Researcher: The target is an acyl carrier protein from Methylobacterium indicum: MSKTSSPDASTSGPAGPERAYIEGGVAAAIRKVKPSLAATDFERGTRFDDLEISSLELITIVFEIEDFFDIRIVDRNLDDLHSYGHACDVVGRLLAAGSASGAGPAA

The starting design is a 77-residue minibinder: NKKKEKLKRKLERQYKFFKIIIKIRRKRADDEDDDEDGGGGIDEEKELKEYTSIFEKMMEIIERADDEDEDFEELFL

Predicted starting complex, target first:
């Protein structure tokens, strides 16, 4: 009999290629807005404050992310944008929600 | 004319988000330490004041761009 590999316990966030895509796109957006960071490696815990990103730069990064991933970041998501890892998580959530919320909301 | 409206909406959204970010950063600083106006770190009020002035000037430039708007492109290059 086939072993049903139920995913009920195997979920570890985004799948590998999607994770690399998200991480790469967010990093690229940051480096595009602040070129002095072009050689900087970002870790999930790297805070934007630690990168000396001004509020103007951060907002510009948000718009670069929207353009790259074709997503719409809303006011509520801005609360979650304090680190590189949080930005990746927001992107992942919005990409997943775009899939789900496109299923027509209850009237 | 459509370019003008598109640029205006883009700028307005940027300014709105900028104000939200400033508010979040002020609140986060308060939560971590007592409120100190010692001038350390990011000066959010100065940044807000400066960007508000820039935003107002950019909106005026867009409004004046009725003619052949080569200045438009310089603004957004």
């Amino acid at each position: 009999m086939s072993k049903t590999s139920s995913p009920d316990a195997s979920t570890s966030g985004p799948a590998g290629p999607e994770r690399a895509y998200i991480e790469g796109g967010v990093a690229a957006a940051i480096r595009k807005v602040k070129p002095s960071l072009a050689a900087t490696d970002f870790e999930r815990g790297t805070r934007f404050d630690d990168l000396e990103i001004s509020s103007l730069e951060l907002i510009t990064i948000v718009f670069e992310i929207e353009d790259f991933f074709d997503i719409r970041i809303v006011d509520r998501n801005l609360d979650d944008l304090h680190s590189y890892g949080h930005a990746c998580d927001v992107v992942g959530r919005l990409l997943a929600a775009g899939s789900a919320s496109g299923a027509g909301p209850a009237a | 004319n459509k370019k003008k409206e598109k640029l205006k909406r883009k700028l307005e959204r940027q300014y709105k988000f900028f104000k939200i970010i400033i508010k979040i950063r002020r609140k986060r600083a308060d939560d971590e330490d007592d409120d100190e106006d010692g001038g350390g770190g990011i000066d959010e009020e100065k940044e807000l004041k400066e960007y508000t002035s820039i935003f107002e000037k950019m909106m005026e430039i867009i409004e004046r761009a009725d003619d052949e708007d080569e200045d438009f492109e310089e603004l957004f290059l």

What does the site look like?

Modeller: Target L56, L58, I59, F63 and L78 form a hydrophobic surface bordered by S54, S55 and acidic residues, including D49, E66, D67, D75 and D79. The binder's first helix lies across it, and its second contributes E47 and Y51. Every structure and outcome here is computed, not measured. Each mutant is compared with the template, the best design so far.

Researcher: Does I21->V + F55->Y + D66->E make the binder stick better?

Modeller: No, predicted binding stays roughly where it is, so the template stands. The shorter valine keeps target S55, L58 and I59 but loses L78, and binder F17 loses target I73. The other changed positions make no steady contact.

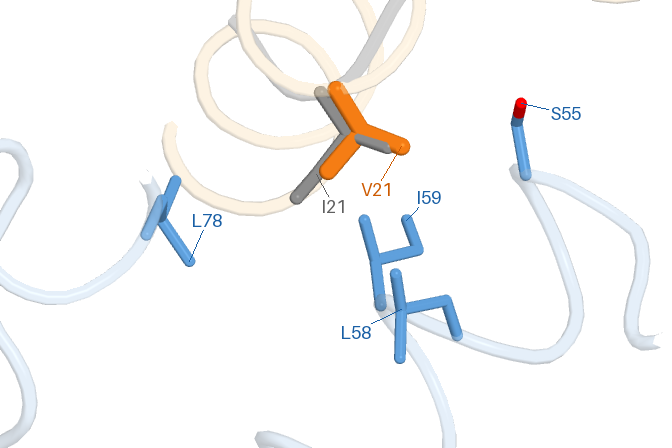
I21->V beside target S55, L58, I59 and L78, with the old side chain gray, the new one orange and the target's residues blue. These views use one predicted model apiece and draw its polar contacts as dashes; the text goes by what most predictions agree on, which may be fewer bonds.

Researcher: Is complex formation favoured or disfavoured by K10->R + Q14->K + F17->L + I20->R?

Modeller: Favoured, in the prediction, and this becomes the template. R10 gains packing on target F63 and a salt bridge with D67. K14 adds target I59 to F63. The smaller L17 keeps target I59 and L78 and gains D75, but gives up V62, F63, I73 and V74. R20 trades packing on target D75 for a salt bridge with D79. Pairing with the acidic rim plausibly helps, though no change is isolated.

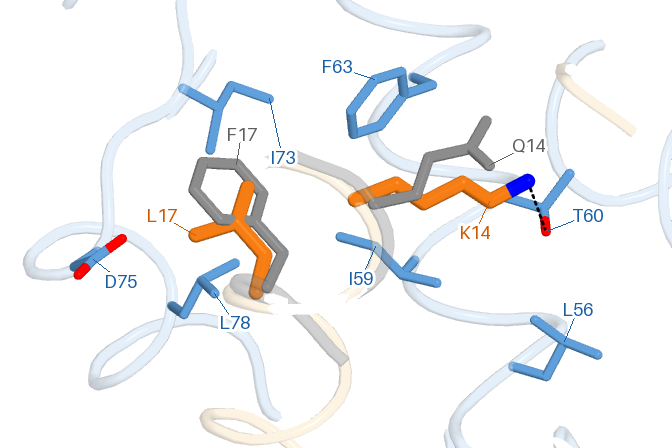
F17->L and Q14->K near target I59, F63, D75 and L78.

Researcher: Does R25->T + R28->Q + E47->L raise, lower or preserve binding?

Modeller: It lowers predicted binding sharply, leaving no reliable placement. In the template, R25 pairs with target D49 and hydrogen-bonds to S55 and the I53 backbone. R28 bonds to target H82, and binder E47 to S55. Threonine lacks arginine's reach and leucine's side chain cannot hydrogen-bond, so this polar network probably unravels.

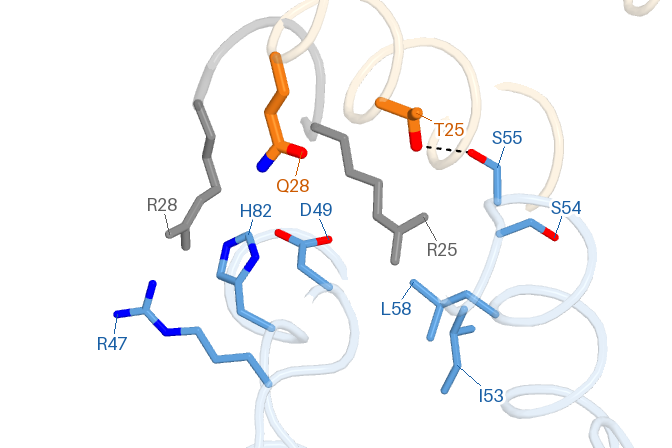
R25->T and R28->Q near target D49, I53, S55 and H82.

Researcher: With R10->K + R20->V + R25->Q + E47->Y, does binding drop?

Modeller: Yes, the prediction drops steeply, with no settled complex. Valine and glutamine cannot replace the salt bridges to target D79 and D49, while tyrosine puts a bulky ring where glutamate bonds to target S55. Lysine may also fall short of target D67.

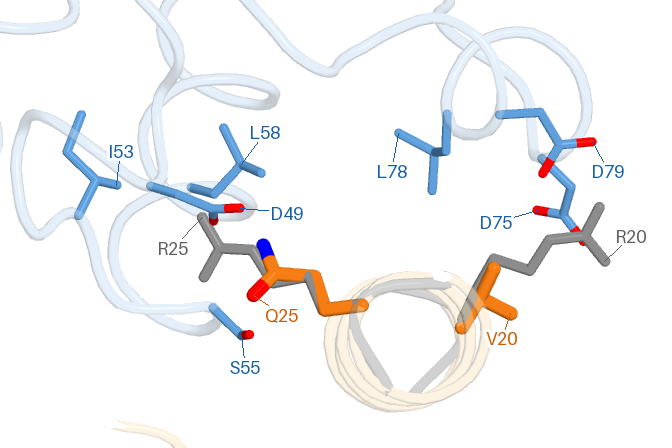
R25->Q and R20->V, overlaid on the template's pose, near target D49, S55 and D79.

Researcher: Does R10->K + K14->M + R20->I improve binding?

Modeller: No, predicted binding is worse. K10 loses target D67 and only grazes F63. M14 keeps target F63 but loses I59. I20 packs against target D75 and L78 without the D79 salt bridge. Weaker pairing with the acidic rim is a likely cause.

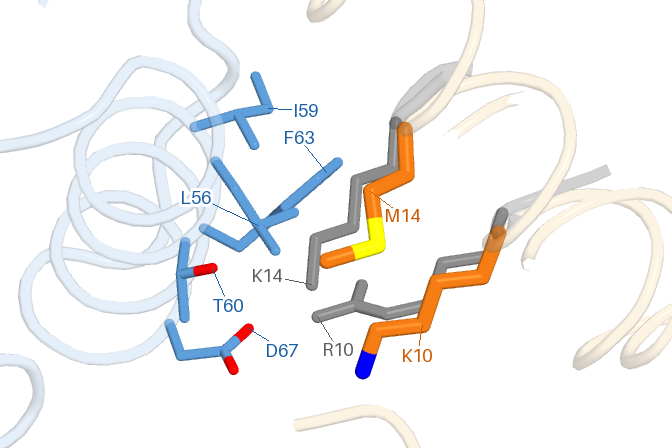
K14->M and R10->K near target I59, F63 and D67.

Researcher: Does K16->L + E44->L + E47->R favour the complex?

Modeller: It is strongly disfavoured in the model, and the docking becomes uncertain. K16 and E44 only brush target D75 and S55, respectively, so suspicion falls on binder position 47. Glutamate can accept hydrogen bonds from the target's serine and backbone, whereas arginine is a donor.

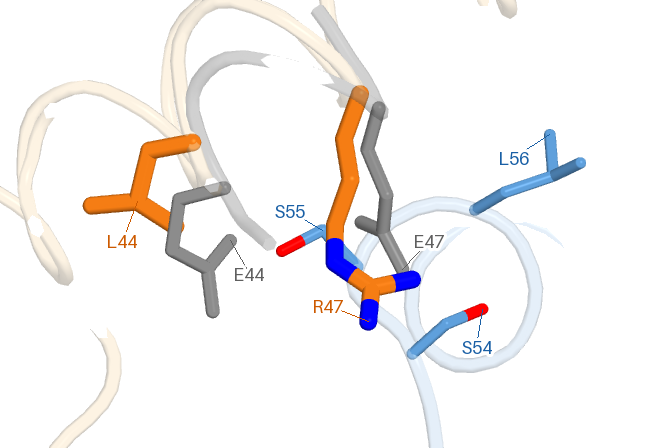
E47->R and E44->L near target S54, S55 and L56.

Researcher: What does L17->E + R20->A + I21->S + R28->E do to binding?

Modeller: It lowers computed binding greatly, with no trustworthy arrangement. L17 and I21 both cover target I59 and L78, and their replacements offer less nonpolar surface. The salt bridge to target D79 cannot form, and E28 brings negative charge to the side bearing target D49. Any of these could contribute.

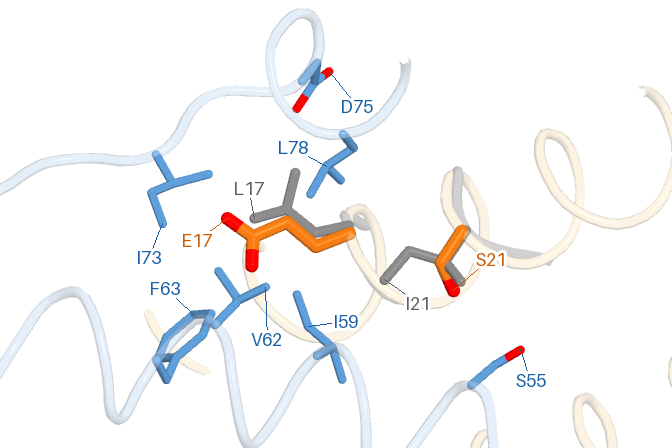
L17->E and I21->S, overlaid on the template's pose, near target S55, I59 and L78.

Researcher: Does binding fall with R13->A + R20->L + I21->L + R28->N?

Modeller: Yes, it is predicted to fall a long way, without a dependable fit. Alanine cannot reproduce R13's salt bridge with target E66 or its hydrogen bond to the I73 backbone. The arginines serving target D79 and H82 go too, so the conservative change at 21 cannot be judged.

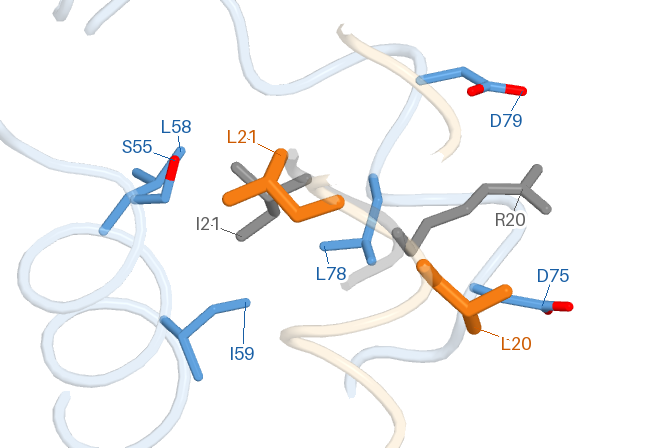
I21->L and R20->L near target L58, I59, L78 and D79.

Researcher: Does R10->Y + R13->Y + L17->F make it stick better?

Modeller: No, predicted binding is far worse, and the binder finds no clear position. Tyrosines cannot form the salt bridges to target D67 and E66. Phenylalanine fits at 17 in the starting design, so the lost charges, or crowding among the rings, seem likelier causes than that residue alone.

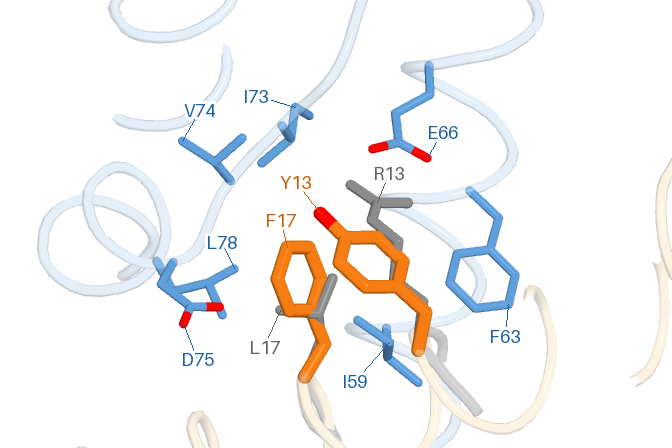
L17->F and R13->Y near target I59, F63, E66 and I73.

Researcher: Is the complex favoured or disfavoured by K14->R + Y51->D + I62->V + D71->S?

Modeller: Heavily disfavoured, by prediction, with its geometry unresolved. Y51 rests on target L56, and aspartate replaces that ring with a small charged group, a plausible cost. Arginine may also fit differently where K14 meets target I59 and F63. Binder positions 62 and 71 have no steady contact.

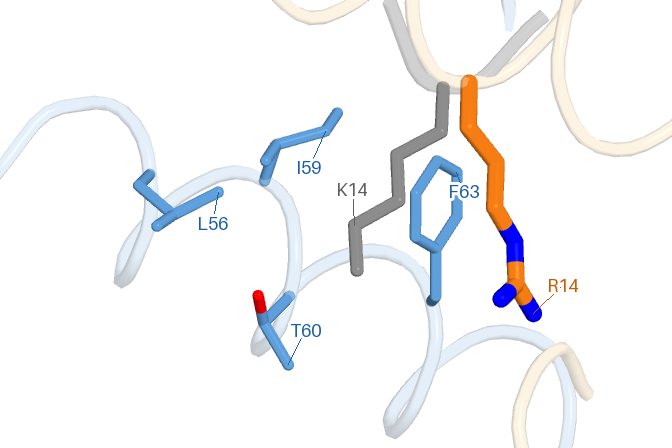
K14->R near target L56, I59, T60 and F63.

Researcher: Does R10->K + R25->Y + L77->H raise, lower or preserve binding?

Modeller: It lowers modelled binding severely, and no convincing complex emerges. Another mutant carrying K10 still docks, and binder L77 is away from the interface. That points towards position 25, where tyrosine is unlikely to reproduce arginine's bonds to target D49, I53 and S55.

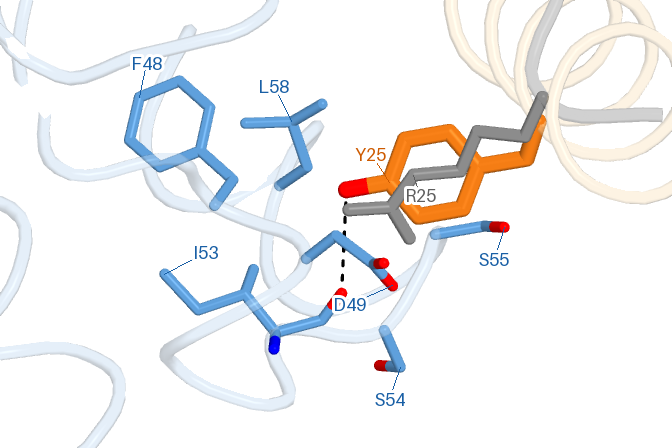
R25->Y near target D49, I53, S54 and S55.

Researcher: Does binding drop with R13->V + F18->Y + R25->Q + E44->A?

Modeller: Yes, predicted binding collapses, along with any definite placement. The arginines pairing with target E66 and D49 disappear together, which may release both ends of the contact. That masks any effect of adding a hydroxyl at 18, by target S55 and L56, or trimming the peripheral E44.

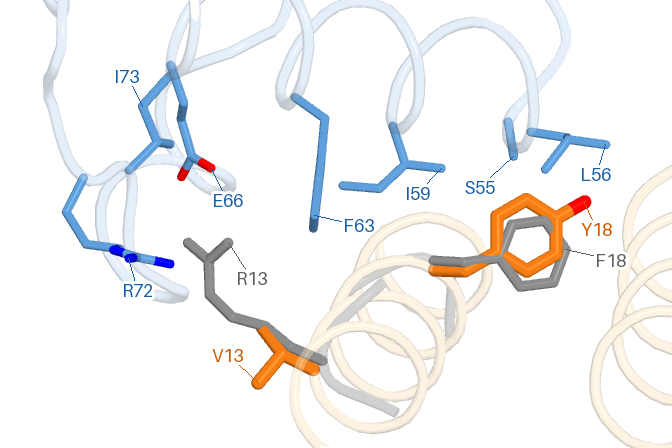
R13->V and F18->Y, overlaid on the template's pose, near target S55, L56, E66 and I73.

Researcher: Does K14->M + R20->I + E44->L + L77->Q strengthen binding?

Modeller: No, it is predicted to weaken. M14 again loses target I59, and I20 loses the D79 salt bridge. R10 slips off target F63, while L17 exchanges target D75 for F63. L44 still only skims target S55, and Q77 makes no steady contact. Both mutants sharing M14 and I20 fare worse, which suggests a cost in that pair.

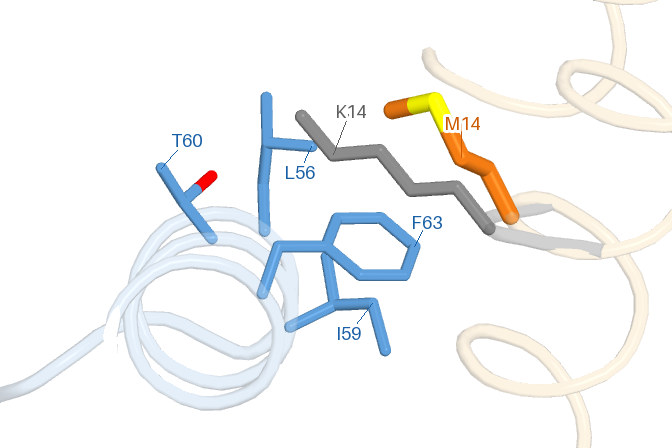
K14->M near target L56, I59, T60 and F63.

Researcher: Is complex formation favoured by R13->I + F18->L + R25->S + E47->R?

Modeller: It is strongly disfavoured in the computation, which yields no credible docking. The partners of target E66 and D49 are removed, the acceptor facing target S55 becomes a donor, and the side chain on target L56 shrinks. The blame cannot be divided.

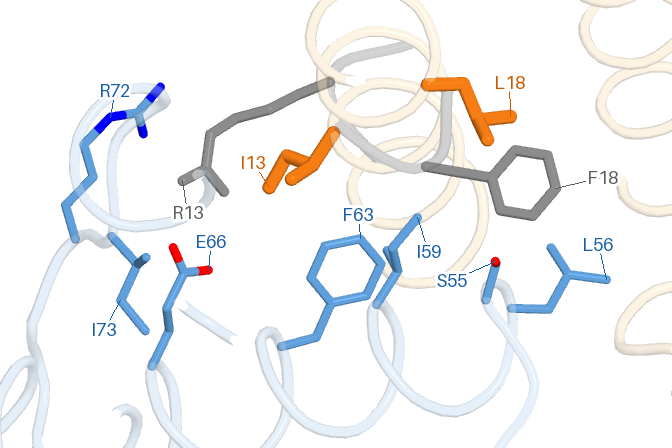
R13->I and F18->L near target S55, L56, E66 and I73.

Researcher: Which way does K14->Y + F18->I + I24->Y move binding?

Modeller: Far down, in the prediction, with the binder's position in doubt. Rings arrive where K14 meets target I59 and F63 and where I24 meets target L78 and D79, while the ring on target S55 and L56 goes. A poorer shape match is plausible, since every arginine remains.

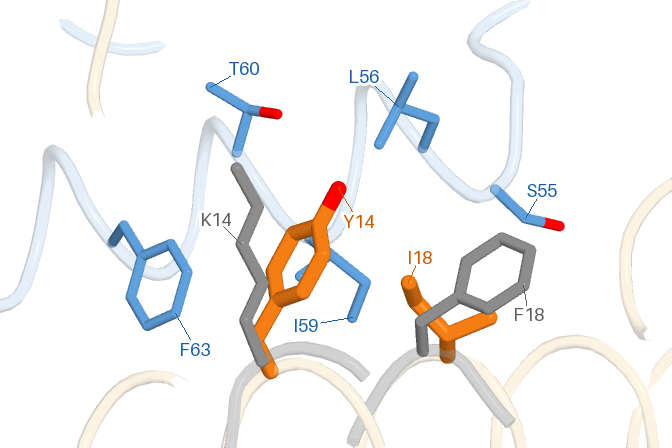
K14->Y and F18->I near target S55, L56, I59 and F63.

Researcher: With R10->W + L17->F + E44->R + E47->H, does binding drop?

Modeller: Yes, expected binding drops greatly, and no stable arrangement is found. Tryptophan cannot form the salt bridge with target D67, and histidine is a poor copy of the carboxylate at target S55. These losses could outweigh anything the larger F17 adds at target I59 and L78, and R44's effect is unclear.

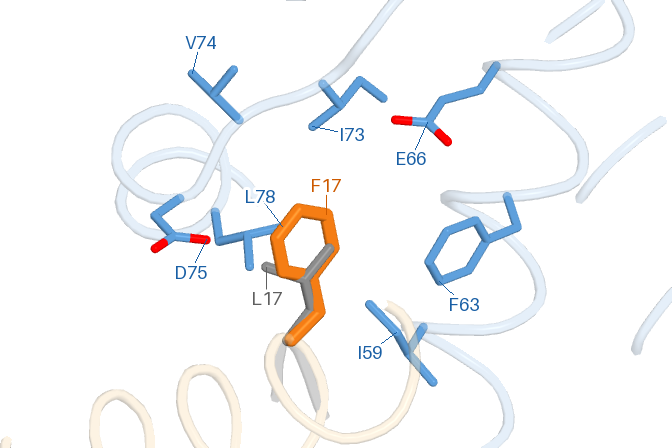
L17->F near target I59, F63, D75 and L78.

Researcher: Does I21->E + D34->G + D37->G make the binder stick better?

Modeller: Yes, predicted binding improves, and this is the new template. E21 packs on target S55, L58 and I59 but loses L78. R20 gains packing and a backbone hydrogen bond at target D75, R25 gains target S54, and K14 loses target I59. The glycines sit in a loop with no steady target contact. Removing aspartates might ease repulsion from the acidic target, but the contacts do not establish what helps.

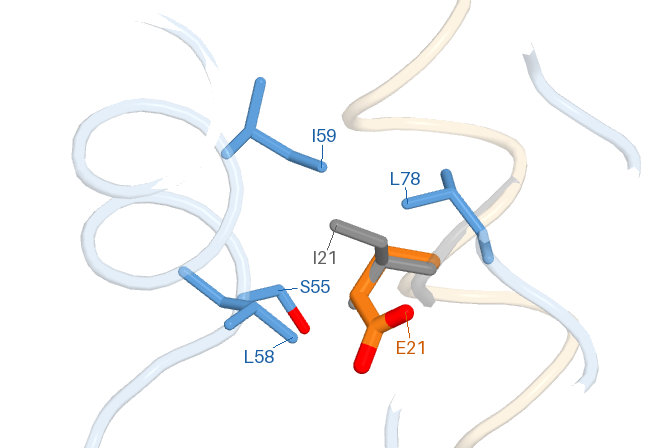
I21->E beside target S55, L58, I59 and L78.

Researcher: Is the complex favoured or disfavoured by N1->S + K16->R + G40->K?

Modeller: Favoured, in the model, so this becomes the template. Where K16 only brushes target D75, the longer arginine forms a salt bridge, the likeliest source of the gain. K40, in the loop, just reaches target E52, and S1 has no steady contact.

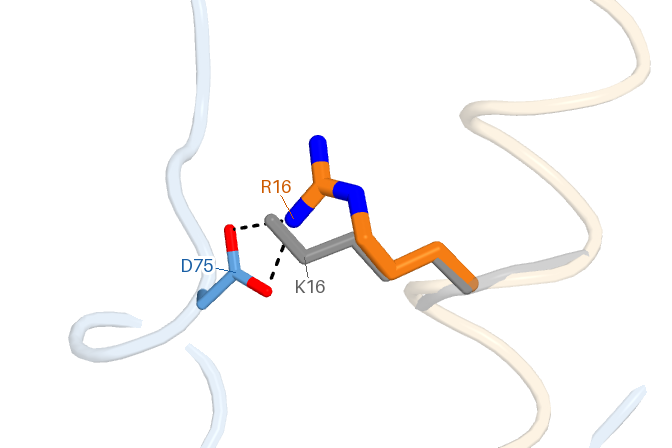
K16->R beside target D75.

Researcher: Does R16->A + F18->L + K40->R + I42->T raise, lower or preserve binding?

Modeller: It lowers predicted binding sharply, leaving the docking uncertain. Alanine cannot pair with target D75, leucine offers less surface to target S55 and L56, and threonine shrinks the side chain lying on target E52 and S54. These losses may add up, obscuring any effect of R40.

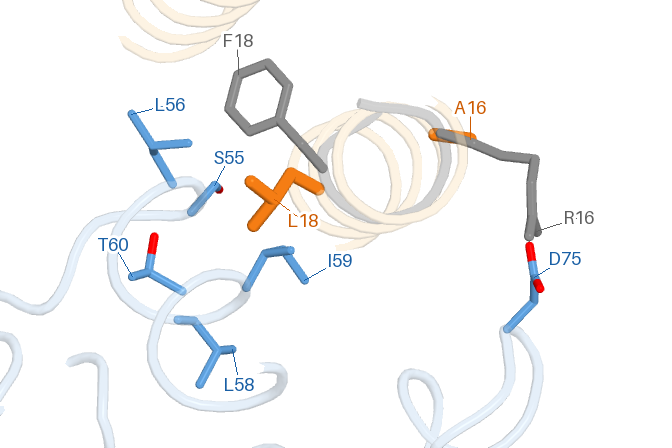
F18->L and R16->A, overlaid on the template's pose, near target S55, L56 and D75.

Researcher: Which design comes out best overall?

Modeller: The template completed by N1->S + K16->R + G40->K: SKKKEKLKRRLERKYRLFKREIKIRRKRADDEDGDEGGGKGIDEEKELKEYTSIFEKMMEIIERADDEDEDFEELFL

Its predicted binding is far better than the starting design's, and its interface is modelled with confidence.

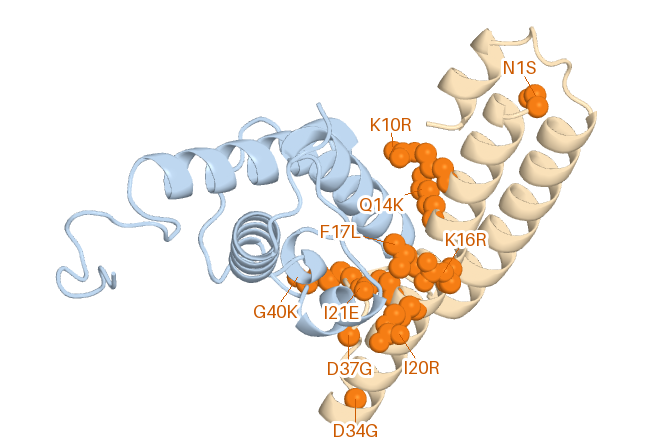
The whole final complex, with the target pale blue, the binder pale orange and side chains that differ from the start as orange spheres.

Researcher: What does this target want from a binder?

Modeller: The predictions favour long, positive side chains around a compact hydrophobic centre. Binder R10, R13, R16 and R20 pair with target D67, E66, D75 and D79, respectively. In the final model, R25 hydrogen-bonds to target I53 and S55, R28 takes the D49 salt bridge and bonds to H82, and K14 bonds to T60. Binder E47 supplies an acceptor for target S54 and the backbone of S55 and L56.

In the centre, the favoured design has L17 on target I59 and L78, I24 on target L78, and the rings of F18 and Y51 on target L56. Position 21 is more permissive, with isoleucine, valine and glutamate all appearing in well-placed complexes.

The predictions argue against swapping the rim arginines for uncharged residues, replacing E47, removing the rings at 18 and 51, or adding rings at both 14 and 24. Every mutant that alters R13, F18, R25, R28 or E47 fares far worse, although each carries other changes, so these are patterns across combinations and not separate effects.